Antibody Fv designs against Blastocystis dimethyladenosine transferase

The target is dimethyladenosine transferase from Blastocystis sp. subtype 4, possibly a single domain of it. The site spans helices and loops, with nonpolar side chains set among charged ones.

Target sequence: MIRLCFQRKNKTLAAIFKNKNVIEMLEENYQTFCSLNNKVPEDHDLKALVISVLEETGFADSRASKMSIEDFLTLLNAFLSKDIHFA

Starting Fv: VH: QVQLQQPGAELVKPGTSMKLSCKASGYTFTKGSMHWVKQRPGQGLEWIGMISPSIGLTKYNENFKSKATLTVDKSSSTAYMQFSSLTSEDSAVYYCVRQVFNTELFVAVMDYWGQGTTLTVSS VL: DIVLTQSPASLAVSLGQRATISCRASESDDDDDDISLHWYQQKPGQPPKLLIFRVSNLASGIPVRFSGSGSRTDFTLTINPVEADDVATYYCHQTQDGIATFGSGTKLEIK

Structure prediction before any mutation:
């Protein structure tokens, strides 16, 4: 997650997660996670879940270079609560 | 229809504490964040802080960290701002403002403002 | 900490003419193309209303005679042509790391 956010440090988190390649990577990670854990993938809209994380945390207009470690941990916990994995 | 209902006016004495309310309806309260803004008579807009109803995360303008505490009650879809030890400098209009995500442009915006509460701190 | 400075503090414009309102941010990243700068209109006795979001995008129901432009630290709200209903105070607004800042405000009057 942090590496992804810092690749475009002058962009907001909304701009980073708007990229369809980022959304596709996260969908692939979800499918791989389910496969490795013998979990049946649920039908979900990953883009809608990403939007809900950015709304709920208030980080949509934030830039990685201006976020604290505590901010990143809050963001990560919010993504994990929606079953969104970065690895 | 989105609505943010605030009491029209509150009159209080200096040195007291008080809780202003903002009741949300017409949308899912946990989707987005709630912001609070101060406006003194004839003055500009000052941002006080924000709260995420979903996770309880708060952020404050440094000038208001010792003055205001933001809370929510999810069961009543109501946001609150509590003042510590009111002074005449706290006399102002206080707005609650919904911030939500615009999905077409992928950006958070403050798209709906309450009508405001006129707070008068009078000795 | 970002400071948004608006100019002029007030202006008087004849009906049918152009009004130009400036907003300057004290800080910007040189490579930042994705700025969360917004404009609000506040008519007397009313709460602020969103006009323009992310520099140049019109909010729903806002007439096309309102427009926004700018980049980096310098932003402009243009009203052309000015109508009587436009008597209001105009604020720019920017969010950074969940911290919001409003500009000093510009009061528009009809000459």
């Amino acid at each position: 997650m942090i590496r992804l956010c810092f690749q475009r440090k002058n962009k907001t988190l909304a701009a980073i997660f708007k990229n369809k390649n980022v959304i596709e990577m996260l969908e692939e990670n979800y499918q791989t996670f389910c496969s490795l854990n013998n979990k049946v993938p649920e039908d979900h809209d990953l883009k809608a879940l990403v939007i809900s994380v950015l709304e709920e945390t208030g980080f949509a207009d934030s830039r990685a270079s201006k976020m604290s470690i505590e901010d990143f941990l809050t963001l990560l916990n919010a993504f994990l609560s929606k079953d969104i994995h970065f690895a | 229809q989105v609505q943010l209902q605030q009491p029209g006016a509150e009159l209080v004495k200096p040195g007291t504490s008080m809780k202003l309310s903002c009741k949300a309806s017409g949308y899912t309260f946990t989707k987005g964040s709630m912001h609070w803004v101060k406006q003194r008579p004839g003055q500009g807009l000052e941002w006080i802080g924000m709260i995420s109803p979903s996770i309880g995360l708060t952020k404050y303008n440094e000038n208001f960290k010792s003055k205001a505490t933001l809370t929510v009650d999810k069961s009543s879809s109501t946001a609150y701002m509590q003042f510590s030890s009111l002074t005449s400098e706290d006399s102002a209009v206080y707005y609650c403002v919904r911030q939500v995500f615009n999905t077409e442009l992928f950006v958070a915006v403050m798209d709906y403002w309450g009508q405001g509460t006129t707070l008068t701190v009078s000795s | 900490d970002i400071v948004l400075t608006q100019s002029p503090a007030s202006l008087a414009v004849s009906l049918g003419q152009r009004a130009t309102i400036s907003c300057r941010a004290s800080e910007s990243d040189d490579d930042d193309d994705d700025i969360s700068l917004h404009w609000y209109q506040q008519k007397p006795g009313q709460p602020p209303k969103l006009l323009i979001f992310r520099v140049s995008n019109l909010a729903s129901g806002i007439p096309v005679r309102f427009s926004g432009s700018g980049s980096r630290t310098d932003f402009t709200l243009t009203i052309n042509p000015v109508e009587a209903d436009d008597v209001a105070t105009y604020y720019c607004h920017q969010t950074q790391d969940g911290i919001a800042t409003f500009g000093s405000g510009t009061k528009l009057e009809i000459k």

Structures and outcomes alike are computational: a model's assessment of the interface, not an assay, settles each verdict. Binder residues carry HC (heavy chain) or LC (light chain), and unprefixed residues belong to the target. Numbering is sequential along each chain.

At the start, HC F101 and HC F106 in CDR-H3 cover the patch around I51. CDR-H2 meets E56, T57 and F59, while the light chain reaches A15, D61 and K66. Each design is compared with the reference, the best so far.

Design 1 makes the CDR-H3 change HC A108M and is predicted to boost binding. Alanine only grazes D61, whereas methionine lies against E55 and A60. Its long, flexible side chain probably fills space left empty before, outweighing the loss of contact between HC K59 and F59 and between HC F101 and L54. This becomes the reference.

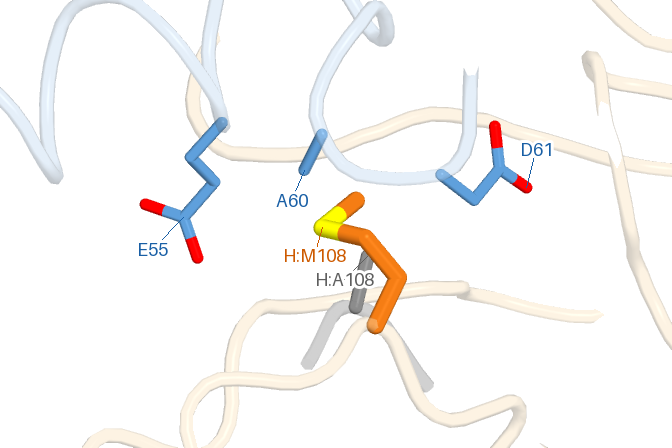
HC A108M, with the old side chain in gray, the new one in orange and target E55, A60 and D61 in blue. Here and below, any dashes link polar atoms that lie close in one sampled model; the discussion ignores those that don't recur across predictions.

Design 2 pairs HC Q99F with HC F101L, both in CDR-H3, and is computed to be unfavorable. HC F99 gains packing against D61. HC L101 keeps I51 and E55, including the backbone hydrogen bond, but no longer reaches A14 or A60. Leucine may be too small to span the patch, though either change could be responsible. Neither is kept.

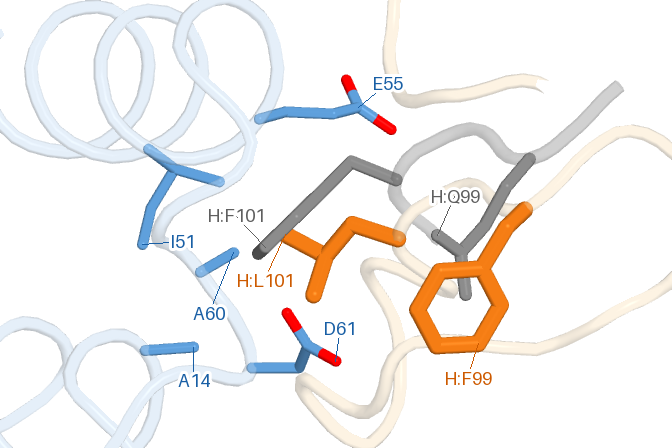
HC F101L and HC Q99F with target A14, I51, E55, A60 and D61.

Design 3, HC S52Y in CDR-H2 with HC L105I in CDR-H3, is predicted to be severely damaging. Tyrosine trades the serine's hydrogen bond to the E56 backbone for packing against T57 and G58. HC S54 picks up a bond to that backbone, but HC M108 loses E55. HC position 105 has no lasting contact either way, so the bulky tyrosine is the likelier cause. The reference stands.

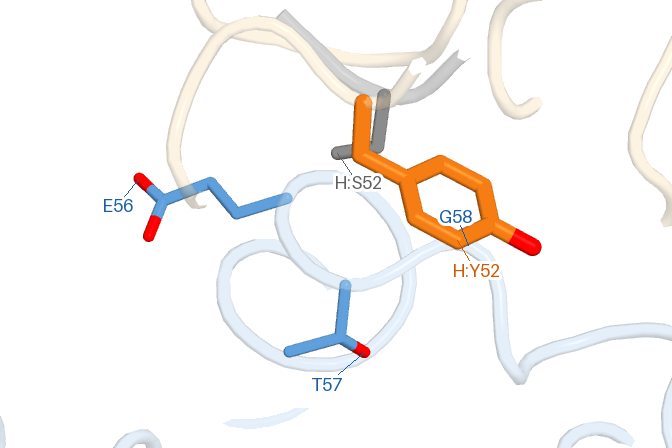
HC S52Y beside target E56, T57 and G58.

Design 4 combines HC M108W with LC D34Y in CDR-L1 and is predicted to diminish binding sharply. In the reference, the methionine rests on E55 and A60, while the aspartate touches K11 and hydrogen-bonds to the side chain and backbone of T12. The variant cannot be placed reliably, so crowding by the large rings is only a guess. Both changes are dropped.

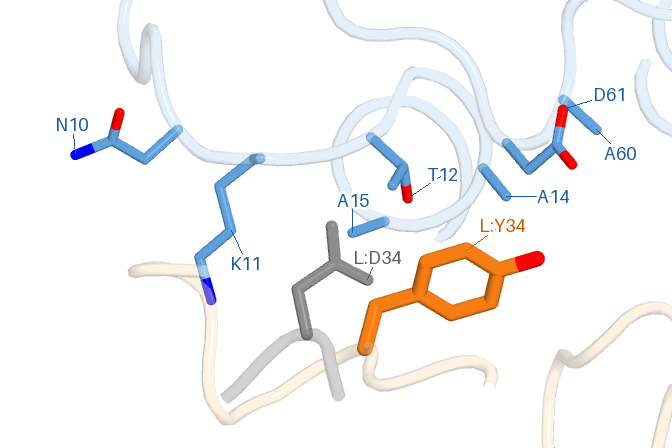
LC D34Y among target K11, T12, A14, A15 and D61.

Design 5 carries HC G32T in CDR-H1 and the reversion HC M108A. It is computed to be unfavorable and is set aside. HC position 32 skims E55 as before, but alanine gives up the packing on E55 and A60, and LC D31 loses its salt bridge to K11. Together with design 1, this supports methionine at HC position 108.

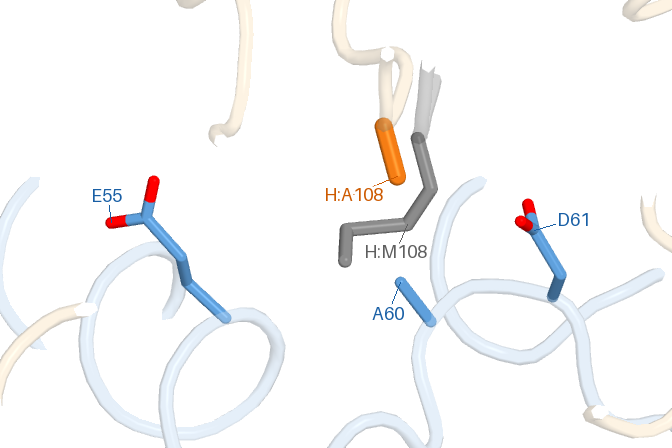
HC M108A with target E55, A60 and D61.

In design 6, HC T30Y in CDR-H1 and HC L57I in CDR-H2 are predicted to be tolerated, without displacing the reference. Tyrosine, like threonine, hardly reaches E56, and isoleucine takes over the leucine's contact with F59, as suits a similar nonpolar side chain. LC D34 loses part of its hold on T12 at no evident cost.

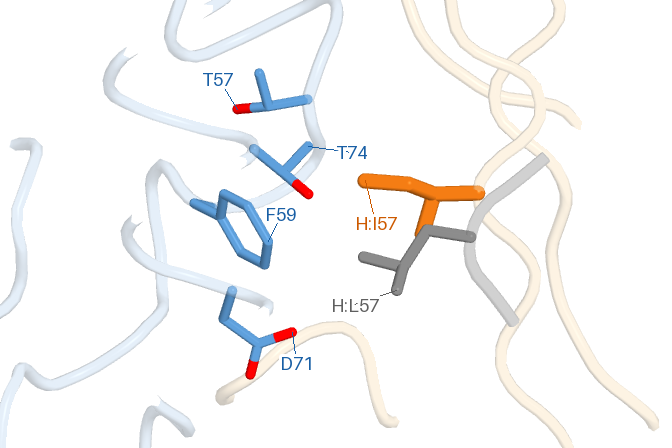
HC L57I near target T57, F59, D71 and T74.

Design 7, HC T30D alone, is computed to be neutral and is not retained. Aspartate remains at the fringe of E56, apparently too peripheral for the like charges to matter.

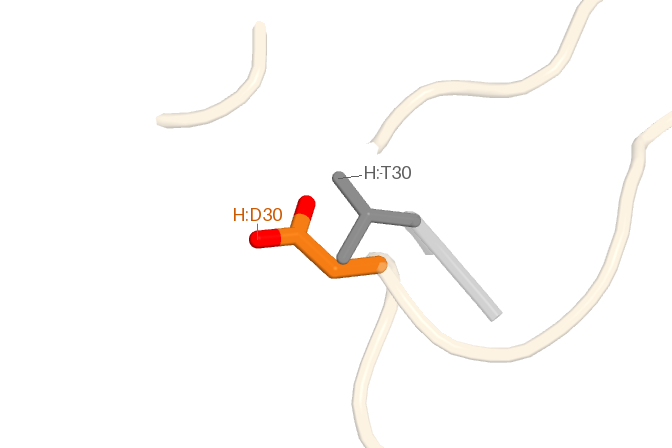
HC T30D, with no target residue near enough to draw.

For design 8, HC S52Y with HC F101W, the computed result is strongly unfavorable, and the reference holds. The replaced serine bonds to the E56 backbone, and the phenylalanine spans A14, I51, E55 and A60. No dependable pose shows what the larger rings do. HC S52Y is shared with design 3, which makes it suspect, but tryptophan may also fit poorly.

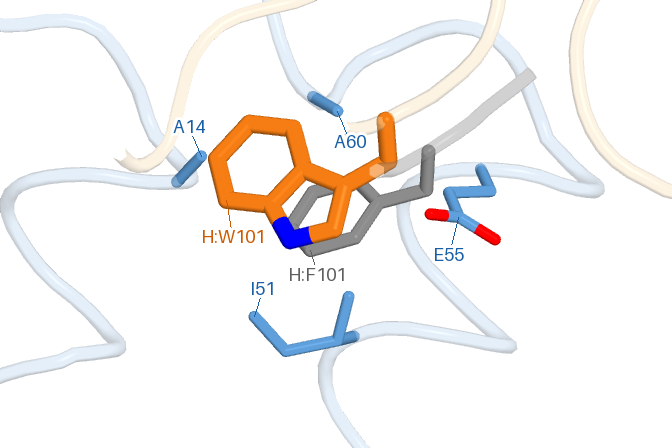
HC F101W with target A14, I51, E55 and A60.

Design 9 joins HC S52D to LC T95A in CDR-L3 and is predicted to be highly damaging. It replaces the serine bonded to E56 and a threonine lying against D61, and the resulting pose is uncertain. Aspartate cannot donate a hydrogen bond as serine does and would bring negative charge near E55 and E56, a plausible but unisolated cause. Neither change stays.

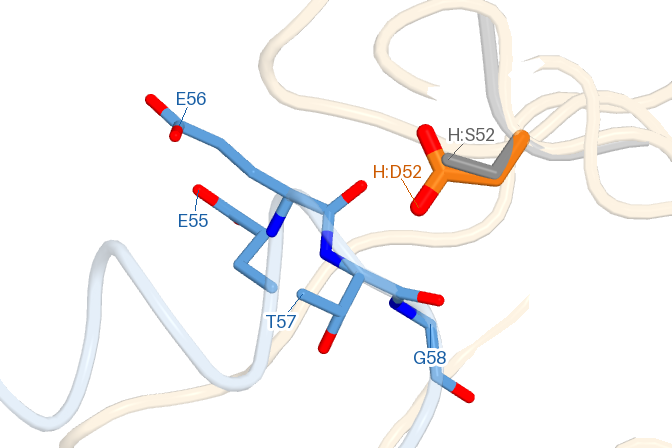
HC S52D, laid onto the earlier design's pose, with target E55, E56, T57 and G58.

Design 10 introduces LC G98T in CDR-L3, which is predicted to be tolerated. The glycine's backbone hydrogen bond to D61 gives way to glancing contacts with G58, F59 and S62, while HC M108 gains D61. Losses and gains may cancel, and the reference keeps glycine.

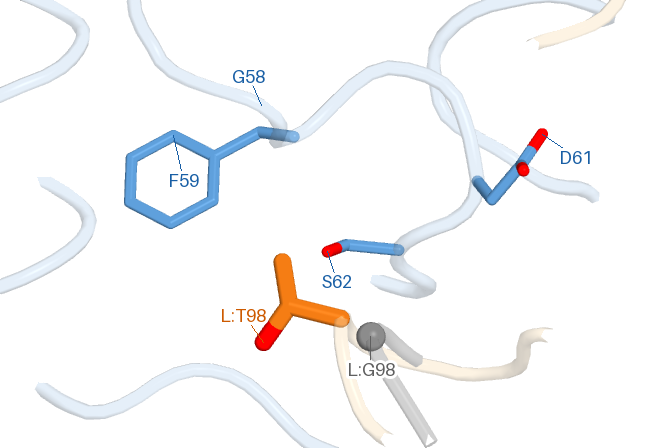
LC G98T beside target G58, F59, D61 and S62.

Design 12, HC S54R in CDR-H2 with LC D33Q in CDR-L1, follows design 11, which is taken first here. Design 11 makes HC F101N and the CDR-L2 change LC R54Y, and is predicted to diminish binding greatly. Removing arginine from beside K18 should ease repulsion, but small, polar asparagine is a poor substitute for a ring covering A14, I51 and A60. Lost packing may dominate, although there is no trustworthy pose to confirm it. Both changes are discarded.

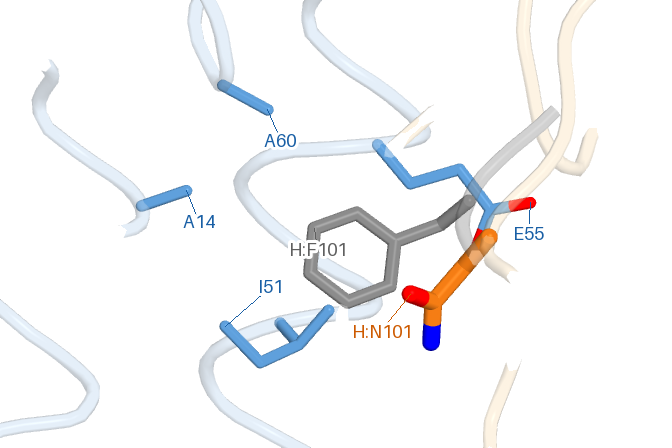
HC F101N with target A14, I51, E55 and A60.

With HC S54R and LC D33Q, design 12 is computed to be about level with the reference, which stays. Arginine adds a salt bridge to E56 but approaches the like-charged K82. Glutamine forfeits the aspartate's salt bridge to K11, and LC D34 loosens on T12. One ion pair seems to be traded for another.

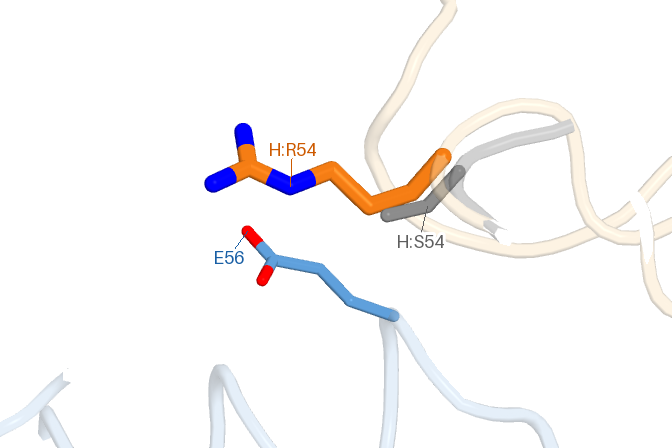
HC S54R next to target E56.

Design 13 brings LC D29H in CDR-L1 and LC Q96L in CDR-L3, and is predicted to be advantageous. Histidine drops the aspartate's faint contacts with N10 and R63, while leucine lies against R63 as glutamine does. Nearby, LC D30 gains N10 and LC D34 gains A15. Leucine may better suit the arginine's hydrocarbon stem, or CDR-L1 may settle more closely. Both changes enter the reference.

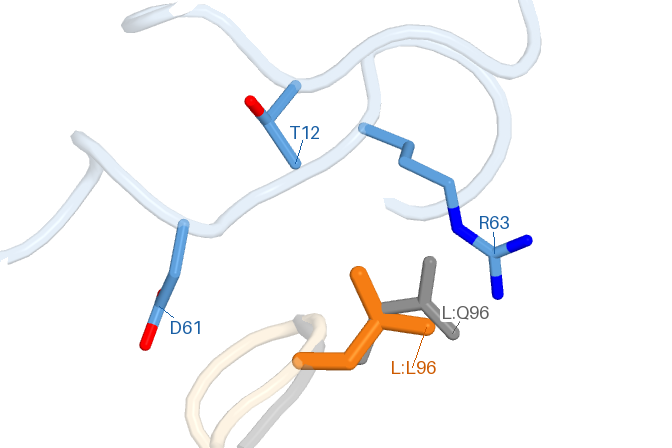
LC Q96L with target T12, D61 and R63.

Design 14, LC D34Y with LC T95L, is predicted to diminish binding. Tyrosine touches T12, A14 and D61 but lacks the aspartate's hydrogen bonds to T12, and leucine scarcely meets D61, where threonine packs. The ring's surface probably fails to repay these losses, though the changes cannot be separated. The reference is unchanged.

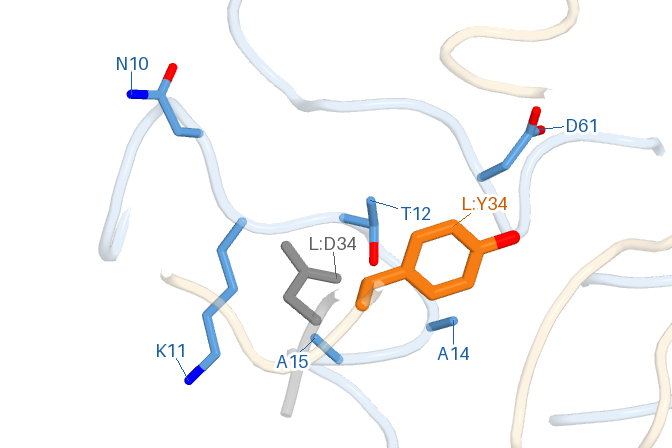
LC D34Y near target T12, A14, A15 and D61.

In design 15, the CDR-L1 change LC D30W is predicted to be tolerated and is not adopted. The aspartate's contact with N10 disappears, and tryptophan finds no steady partner. That contact therefore appears to contribute little.

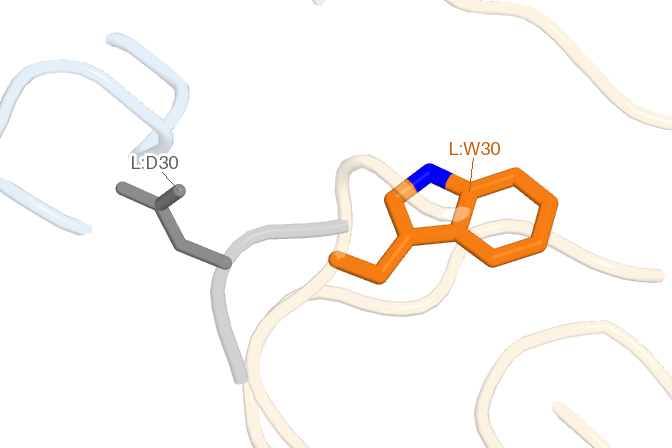
LC D30W, with the old binder laid onto the new pose and no target residue close enough to draw.

Design 16 combines HC S33P in CDR-H1 with HC F106Y in CDR-H3 and is computed to be favorable. Proline meets G58, where serine has no stable contact. Tyrosine keeps A14, K18, K47 and I51 but lets go of F17. HC K31 gains a salt bridge to E55 and HC S52 reaches T57, while LC D34 loses A15. Proline may stiffen its loop helpfully, and the tyrosine hydroxyl may suit the neighboring lysines. The pair shares the credit and joins the reference.

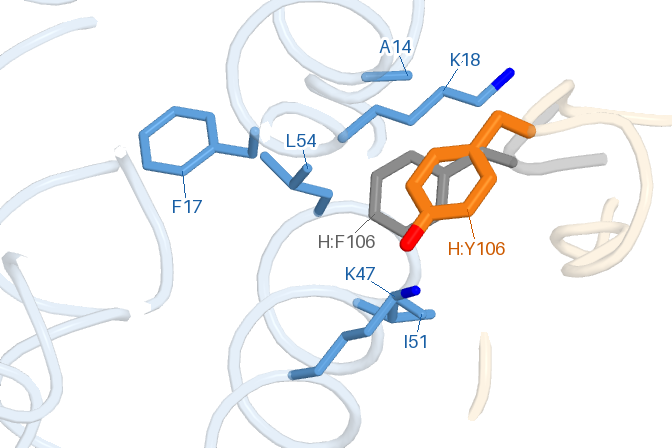
HC F106Y among target A14, F17, K18, K47, I51 and L54.

Design 17, HC K31D with HC F101Q, is predicted to be severely damaging and is rejected. The charge reversal replaces the E55 salt bridge with an acid close to E56. Glutamine only brushes E55, losing the ring's packing and the backbone hydrogen bond, and HC Y106 slips from A14. Repulsion and lost nonpolar contact probably both contribute.

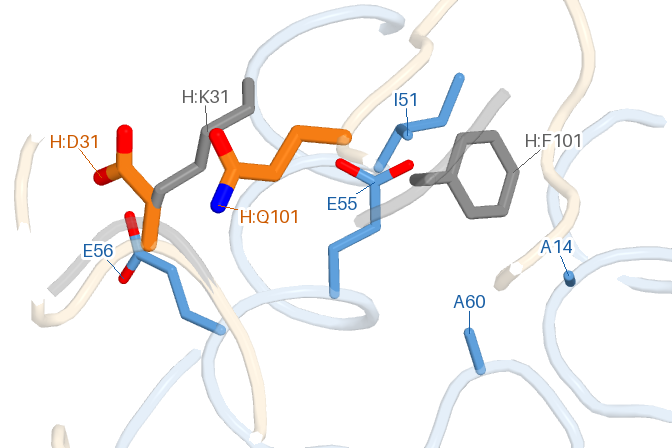
HC F101Q and HC K31D with target A14, I51, E55, E56 and A60.

Design 18 makes HC L57G and LC G98R, with essentially no predicted effect on binding. Glycine abandons F59, but arginine covers G58 and F59 and preserves the backbone bond to D61. It also forms a salt bridge with D71 as HC K59 loses its own. The light chain seems to take over heavy-chain contacts, and the reference stands.

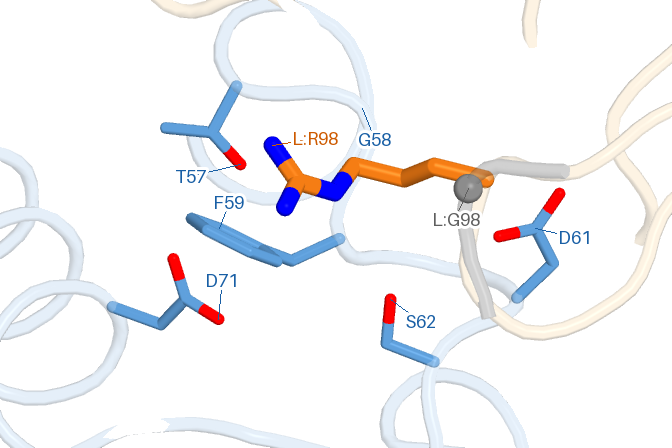
LC G98R with target G58, F59, D61 and D71.

The best overall is design 16, carrying HC S33P, HC F106Y, HC A108M, LC D29H and LC Q96L. It is predicted to bind far better than the start, with a confidently modelled interface.

Final Fv: VH: QVQLQQPGAELVKPGTSMKLSCKASGYTFTKGPMHWVKQRPGQGLEWIGMISPSIGLTKYNENFKSKATLTVDKSSSTAYMQFSSLTSEDSAVYYCVRQVFNTELYVMVMDYWGQGTTLTVSS VL: DIVLTQSPASLAVSLGQRATISCRASESHDDDDDISLHWYQQKPGQPPKLLIFRVSNLASGIPVRFSGSGSRTDFTLTINPVEADDVATYYCHQTLDGIATFGSGTKLEIK

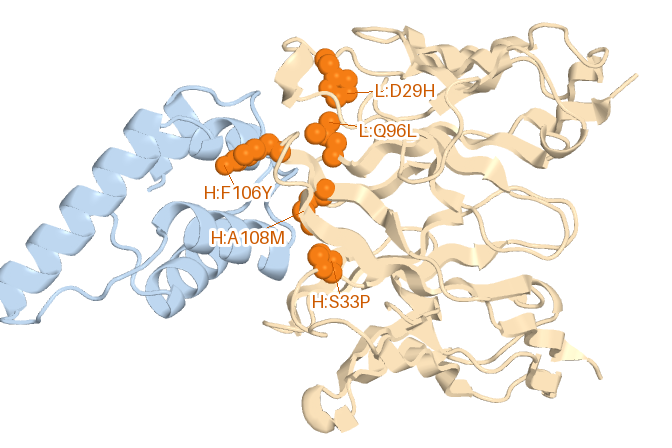
The whole final complex, with the target in pale blue, the binder in pale orange and side chains that differ from the start as orange spheres.

The predictions favor a largely nonpolar CDR-H3 over A14, I51, E55 and A60: phenylalanine at HC 101, an aromatic ring at HC 106 and methionine at HC 108, the only gain traced to a single change. Around this core they favor small HC S52 bonding to the E56 backbone, positive HC K31 facing E55, and LC D34 hydrogen-bonding to T12. HC P33 with HC Y106, and LC H29 with LC L96, are supported as pairs. HC 30, HC 54, HC 57, LC 30, LC 33 and LC 98 appear more permissive, sometimes through offsetting contacts.

The predictions argue against replacing HC F101, especially with a polar residue, and against bulk or negative charge at HC 52, an acid at HC 31, tyrosine at LC 34, and alanine or tryptophan at HC 108. Most of these warnings come from paired changes, so each residue's share remains an inference.